Researcher: The target is a DHHA1 domain-containing protein from Nocardioides, possibly just one domain of it, and the binder is an 86-residue minibinder.

The target sequence is: VVQGAGGGDVRTLALDVRGRLPVDRPGAVLIIGVADGKPSMVAAVNDAGQSAGVSANDLVRAAAAILDGKGGGKADVAQGGGTDTGRLDEALSAVLTEVARETGA

The starting design is: QSELEKIKEAFKKKGPWLFLIIKEKDDEKGKTSFRLRIINSKGEYIKPKLKNATKEAVSKVVDVVIESDDEEEALKKIFEIIEENQ

Here is the predicted structure of the unmutated complex.
């Protein structure tokens, strides 16, 4: 039985979303899943996004830090977890800030 | 055309490329909710085109919100929105 927002479920969704993004321009997704009060997250970045300087590892680490957790992985896919679900909006803002820093926006 | 040149051309186009999603399961009601935010290459939040979904404003950000007791159907809606706003 698969839990809705568990780590494996979130990873599958992130890969599915990335697979639907156009291959001819940068694309990235970060998903935070919350199950039983515990946040988990996965980021996935397509080839063009990686070439533009975006790393999934950095996105997950930015979000996990806000949620009092840790994360890591590669430039194409990374995962993490946290303990604080009271700052989900802040975590998303940190991801946007990190993308802006990496692309020079 | 080289891969670098393709990437430079893609960045010249305005359009959504960063998708931020929160998935939460409400065990009490047996429902799953998705919140989706879309950002373009200039770092601006996108007001997405919507069918059968609601918008919820949080400060200057507009979330696409889908809540359903049928997670598979909600996922189809999320993917449709992403494809319509890519």

How does it sit?

Modeller: All structures and outcomes here are model predictions, untested by experiment. The binder's first strand extends the target's sheet, making backbone hydrogen bonds to target Ala28, Leu30, Ile32 and Val34. On one face, binder Leu18, Leu20, Ile22 and Ile39 meet the target helix carrying Leu88, Leu92 and Leu96, while binder Arg35 and Arg37 form salt bridges with its Asp89. On the other, the binder's second helix lies against target Leu13, Val17 and Arg20.

Researcher: With that design as the baseline, what does Ile22Asn do in the binder's first strand?

Modeller: This candidate is predicted to bind much more weakly. Ile22 rests against target Leu88 and Leu92, whereas asparagine only grazes Ile32 and Leu88. A polar amide probably gives up its water here for little in return. The baseline stays.

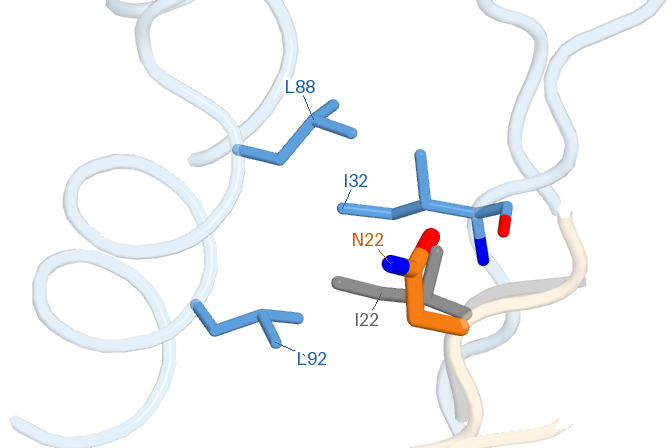
Ile22Asn beside target Ile32, Leu88 and Leu92, with the old side chain gray, the new one orange and target residues blue. In every panel, a dashed line is a polar contact in that particular model; some don't hold up in repeat predictions, and the text doesn't count them.

Researcher: What about Gly15Tyr, in the loop before that strand?

Modeller: Predicted binding is about the same. Glycine has no lasting contact with the target, and tyrosine reaches target Arg25. Elsewhere, the salt bridge from binder Lys23 to target Asp9 goes, but so does the unfavorable closeness of binder Glu71 to that aspartate. With no net gain, Gly15 remains.

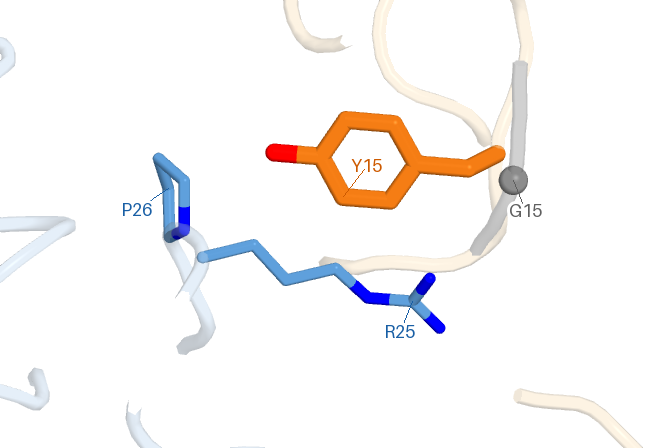
Gly15Tyr with target Arg25 and Pro26.

Researcher: And Gln86Gly, at the binder's C-terminus?

Modeller: It leaves predicted binding essentially unchanged. The glutamine's contact with target Pro22 disappears, but the hydrogen bond to target Arg25 uses the binder's backbone, so glycine keeps it. The side chain seems to add little in this design. The replacement is not adopted.

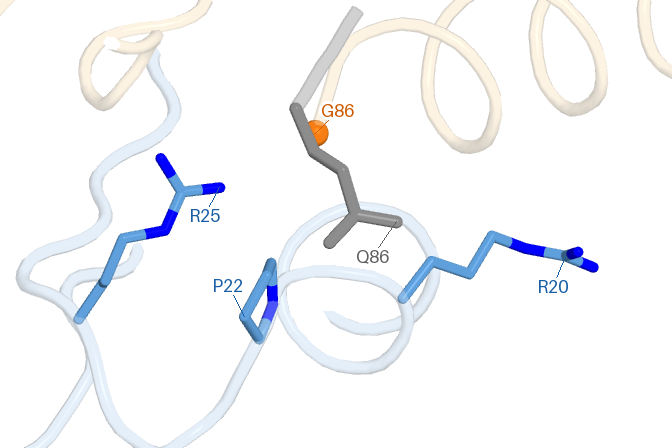
Gln86Gly near target Arg20, Pro22 and Arg25.

Researcher: How does Leu75Ile fare in the second helix?

Modeller: No real difference in binding is predicted. Both side chains lean on target Leu13. They are equally large and similarly hydrophobic, and this contact apparently tolerates either branching pattern. The baseline keeps leucine.

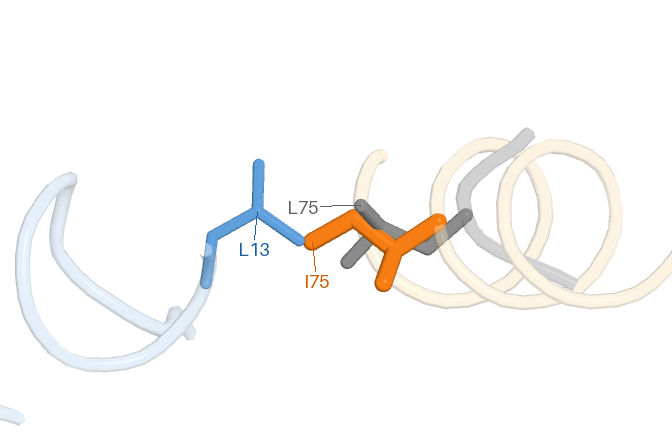
Leu75Ile and target Leu13.

Researcher: What happens with Ile22Trp?

Modeller: Tryptophan is predicted to impair binding severely. It touches target Ile32, Val34 and Leu88, but loses isoleucine's contact with Leu92. Binder Glu24 also leaves target Val34, and binder Arg35 loses its salt bridge to Asp89. The ring is likely too bulky for the space and disturbs its neighbors, so Ile22 stays.

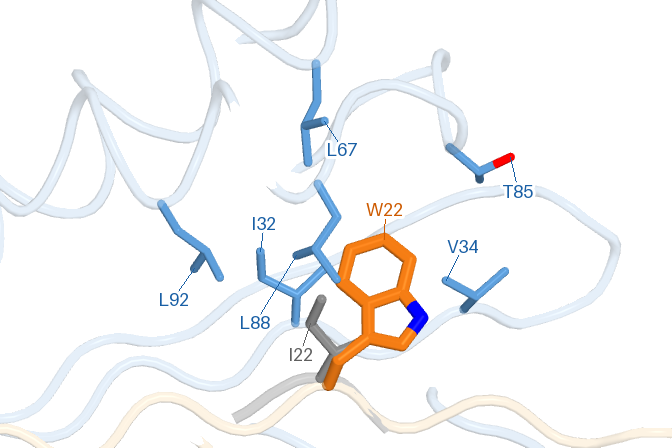
Ile22Trp among target Ile32, Val34, Leu67, Thr85, Leu88 and Leu92.

Researcher: What does Pro16Ile do, just ahead of the first strand?

Modeller: This candidate is predicted to bind more tightly. Proline makes no persistent contact, while isoleucine settles against target Pro26 and Thr103. The surroundings rearrange too: binder Lys14 reaches target Ala52 and Thr103, Phe11 moves from target Pro26 to Leu96 and Val99, and Trp17 now lies against target Arg25 with an added backbone hydrogen bond to Pro26. Binder Tyr45 loses target Leu96.

Unlike proline, isoleucine has a backbone NH and no ring restricting the chain, so the gain may reflect a reshaped loop as well as the new hydrophobic contact. This becomes the baseline.

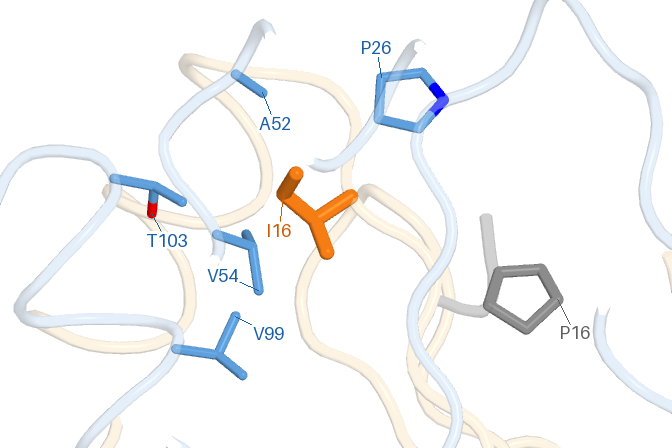
Pro16Ile, with the old binder laid onto the new pose, near target Pro26, Ala52, Val54, Val99 and Thr103.

Researcher: On that baseline, what about Phe11Met in the first helix?

Modeller: Methionine is predicted to impair binding. Phenylalanine spans target Leu96 and Val99, but methionine retains only Leu96, and the salt bridge from binder Arg35 to target Asp89 is among the losses elsewhere. A slim, flexible chain probably covers this hydrophobic patch less well than the ring. Phe11 is retained.

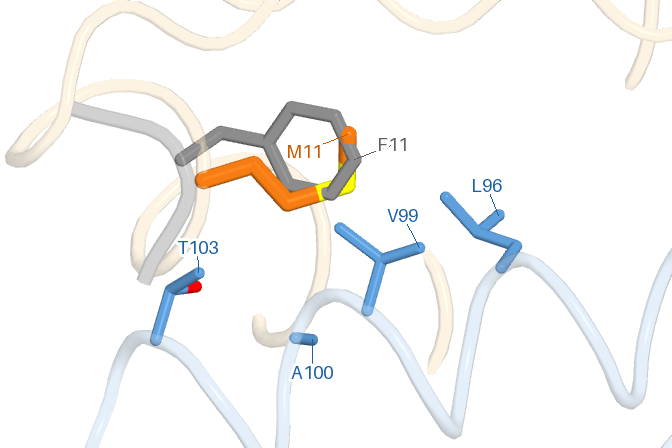
Phe11Met with target Leu96, Val99, Ala100 and Thr103.

Researcher: And Trp17Gly, at the start of the first strand?

Modeller: Predicted binding holds roughly level. The ring's contact with target Arg25 is gone, but the backbone hydrogen bonds to target Pro26 and Ala28 survive. Binder Leu18 and Leu20 pick up hydrophobic contacts while Ile7, Lys14 and Ile39 lose some, and these shifts may cancel out. The baseline keeps Trp17.

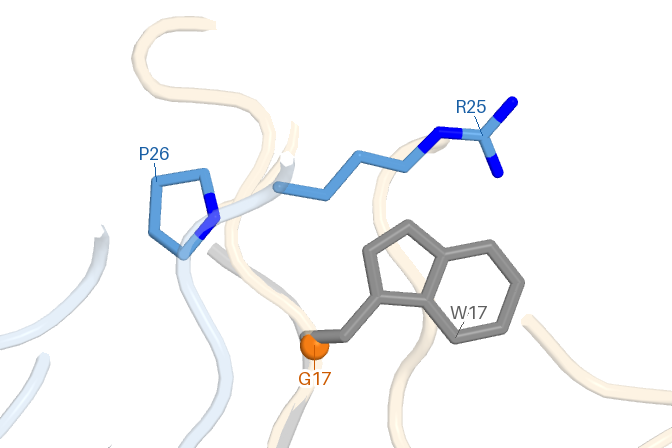
Trp17Gly beside target Arg25 and Pro26.

Researcher: How does Ile22Leu compare?

Modeller: It is predicted to bind about as tightly as the baseline. Leucine keeps target Leu88 and trades Leu92 for Ile32, while binder Ile21 gains target Leu13. Taken with asparagine and tryptophan, this suggests that the site needs a medium-sized hydrophobic side chain, with some freedom in its shape. Isoleucine stays in place.

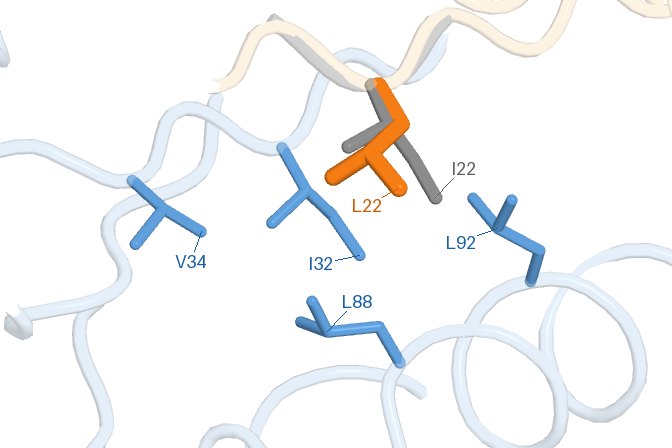
Ile22Leu with target Ile32, Val34, Leu88 and Leu92.

Researcher: What comes of Trp17Phe?

Modeller: The candidate is predicted to bind more weakly and is set aside. Phenylalanine keeps both the contact with target Arg25 and the backbone bonds to Pro26 and Ala28. Binder Ile7 loses target Leu96 and Lys14 loses Ala52, though other contacts form. Since glycine is tolerated on this same baseline, a smaller ring is no explanation, and the contacts leave the cause unclear.

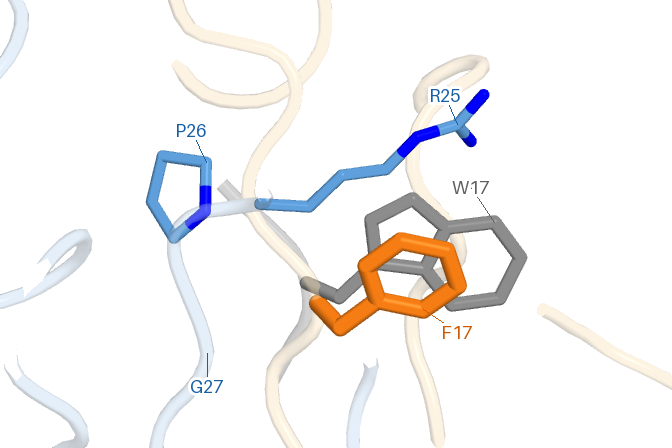
Trp17Phe near target Arg25, Pro26 and Gly27.

Researcher: What about Arg37Trp in the binder's second strand?

Modeller: That replacement is predicted to impair binding greatly. Arginine forms a salt bridge with target Asp89, which tryptophan exchanges for hydrophobic contact with Leu92 and Leu96. The bridge from binder Lys23 to target Asp9 also disappears. The added nonpolar contact seems a poor substitute for the charge pair, and the ring's bulk may contribute. Arg37 remains.

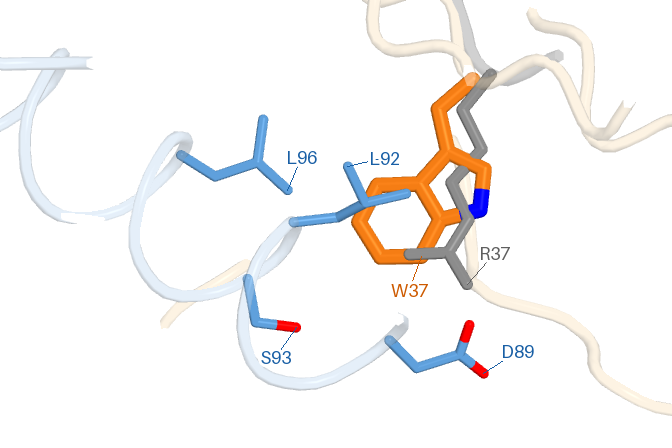
Arg37Trp with target Asp89, Leu92, Ser93 and Leu96.

Researcher: And Leu18Lys, in the first strand?

Modeller: Lysine is predicted to make the design bind far more weakly. Leucine nestles among target Ala28, Leu96 and Val99. With lysine, the complex has no reliable predicted arrangement, so there are no new contacts to describe. Burying a charge among those nonpolar residues is a plausible cause. The baseline is unchanged.

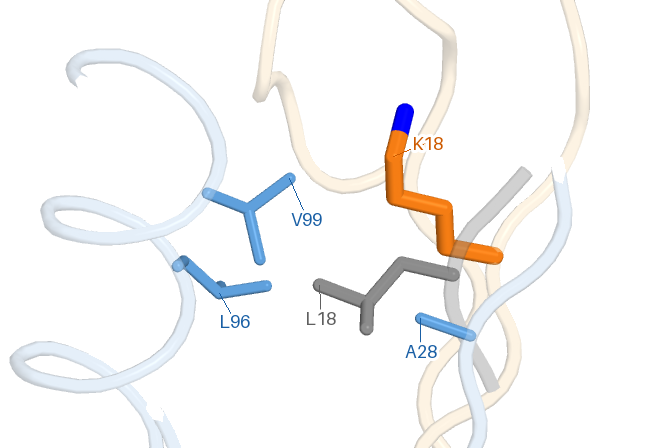
Leu18Lys and target Ala28, Leu96 and Val99.

Researcher: What does Ile39Gln do in the second strand?

Modeller: It is predicted to impair binding sharply. Isoleucine sits against target Leu96, which glutamine hardly reaches. The first helix loses contacts as well, binder Ile7 with target Leu96 and Ala100, and binder Ala10 with Ala100. Ile39 may therefore support a hydrophobic cluster that a polar side chain unsettles. It stays.

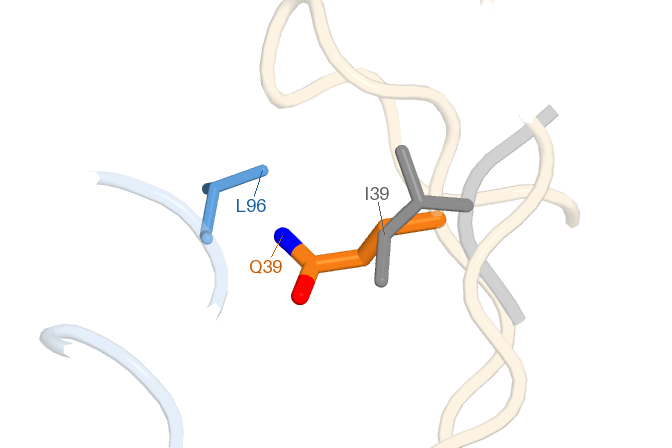
Ile39Gln beside target Leu96.

Researcher: How does Phe19Leu turn out, in the first strand?

Modeller: This candidate is predicted to bind more weakly. The backbone bonds to target Ala28 and Leu30 persist, but leucine touches Val17 and Val29 instead of the Leu21 that phenylalanine reaches. Farther along, binder Lys25 loses its backbone pairing with target Val34, and binder Phe79 loses Leu13. The shorter side chain probably fills this space less well, and it is not kept.

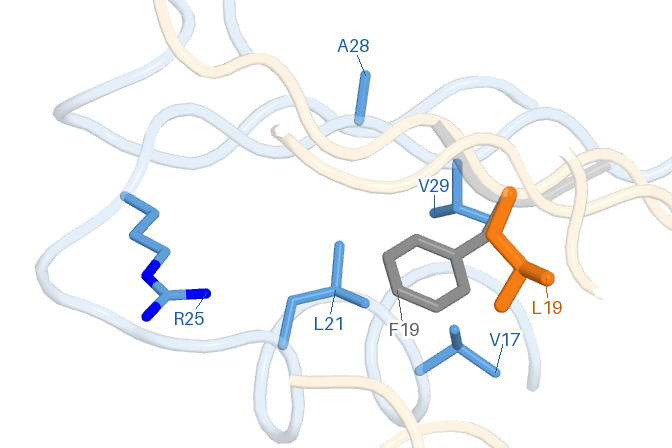
Phe19Leu among target Val17, Leu21, Arg25, Ala28 and Val29.

Researcher: What about Glu3Thr, early in the first helix?

Modeller: Predicted binding hardly moves. Glutamate only brushes target Thr97, and threonine has no consistent contact at all. The position lies at the fringe of the interface, with apparently little to lose. Glu3 remains in the baseline.

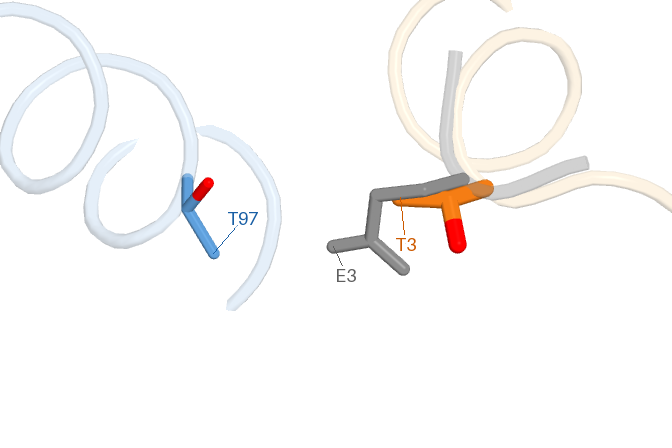
Glu3Thr near target Thr97.

Researcher: And Phe19Tyr?

Modeller: Tyrosine is predicted to improve binding. It preserves the backbone pairing and the contact with target Leu21, adds Val17 and Val29, and hydrogen-bonds to Arg25. Binder Lys14 gains hydrogen bonds to the backbone of target Val99 and Arg101, and binder Ile16 meets Gly27, although both lose Thr103. The site seems to suit a ring that fills the nonpolar space and offers a hydroxyl at its polar rim. The baseline now carries Tyr19 along with Ile16.

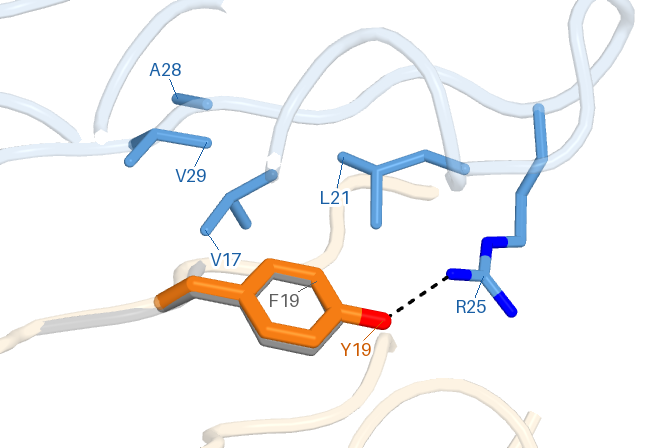
Phe19Tyr among target Val17, Leu21, Arg25, Ala28 and Val29.

Researcher: What does Trp17Gly do on this baseline?

Modeller: Here it is predicted to impair binding. As before, glycine keeps the backbone bonds and gives up the contact with target Arg25. This time binder Lys14 also loses its new hydrogen bonds to target Val99 and Arg101, touching Thr103 instead. Tryptophan may help maintain the arrangement that comes with Tyr19, so it stays. A replacement that is neutral in one design can be costly in a close relative.

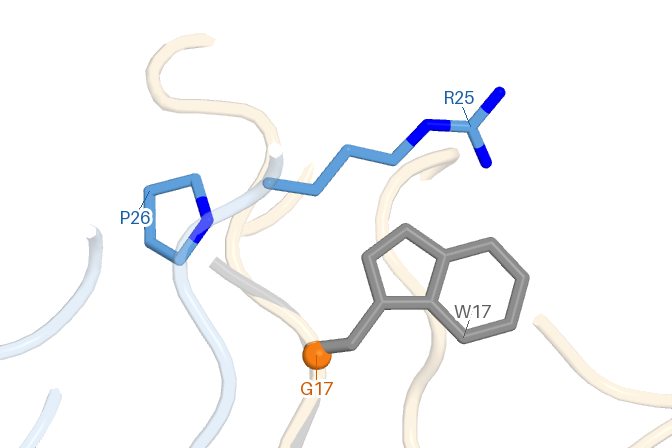
Trp17Gly next to target Arg25 and Pro26.

Researcher: What happens with Phe11Tyr?

Modeller: The candidate is predicted to bind more weakly. Phenylalanine covers target Leu96 and Val99, whereas tyrosine holds no stable contact with the target. Binder Ile7 loses target Ala100, and Lys14 loses its hydrogen bonds to the target backbone. The hydroxyl probably fits poorly in this nonpolar patch, unlike at position 19, where it has a partner. Phe11 stays.

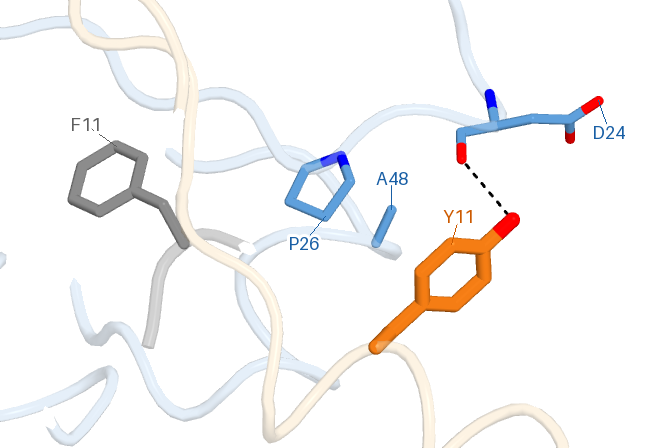
Phe11Tyr, with the old binder laid onto the new pose, shown with target Asp24, Pro26 and Ala48.

Researcher: Which design is best overall?

Modeller: The one with Pro16Ile and Phe19Tyr. It is predicted to bind much more tightly than the starting design, and its modelled interface is a confident one.

Its sequence is: QSELEKIKEAFKKKGIWLYLIIKEKDDEKGKTSFRLRIINSKGEYIKPKLKNATKEAVSKVVDVVIESDDEEEALKKIFEIIEENQ

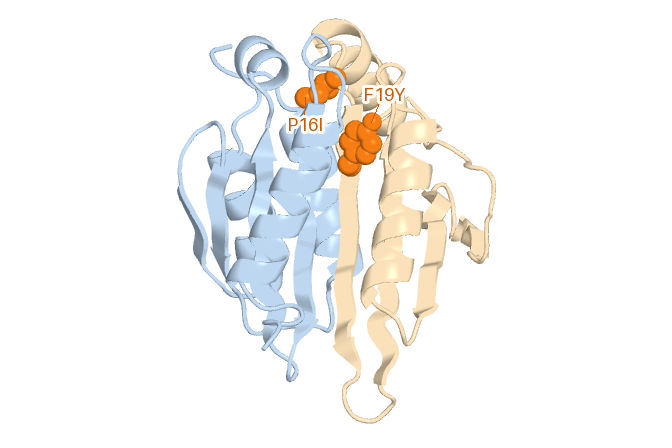
The whole final complex, with the target pale blue, the binder pale orange and the side chains that differ from the start as orange spheres.

Researcher: So what does this target want from a binder?

Modeller: The predictions favor a strand, binder residues 17 to 25, that pairs with the target's sheet from Pro26 to Val34. Facing the target helix that runs through Leu88 and Val99, they favor hydrophobic side chains of fitting size: phenylalanine at binder position 11, leucine at 18, isoleucine or leucine at 22, and isoleucine at 39. Arginine at 37 supplies a charge partner for target Asp89.

Around target Pro26 and Arg25, they favor isoleucine at binder position 16, tyrosine at 19 and, alongside that tyrosine, tryptophan at 17. Positions 3, 15, 75 and 86 each tolerate the one replacement tried, without benefit.

The things to avoid are polar or charged groups in the hydrophobic patch at 11, 18, 22 and 39, tryptophan at 22 or 37, methionine at 11, phenylalanine at 17 and leucine at 19. Touching more target residues does not by itself improve predicted binding, because the side chain also has to fit and leave its neighbors' interactions intact.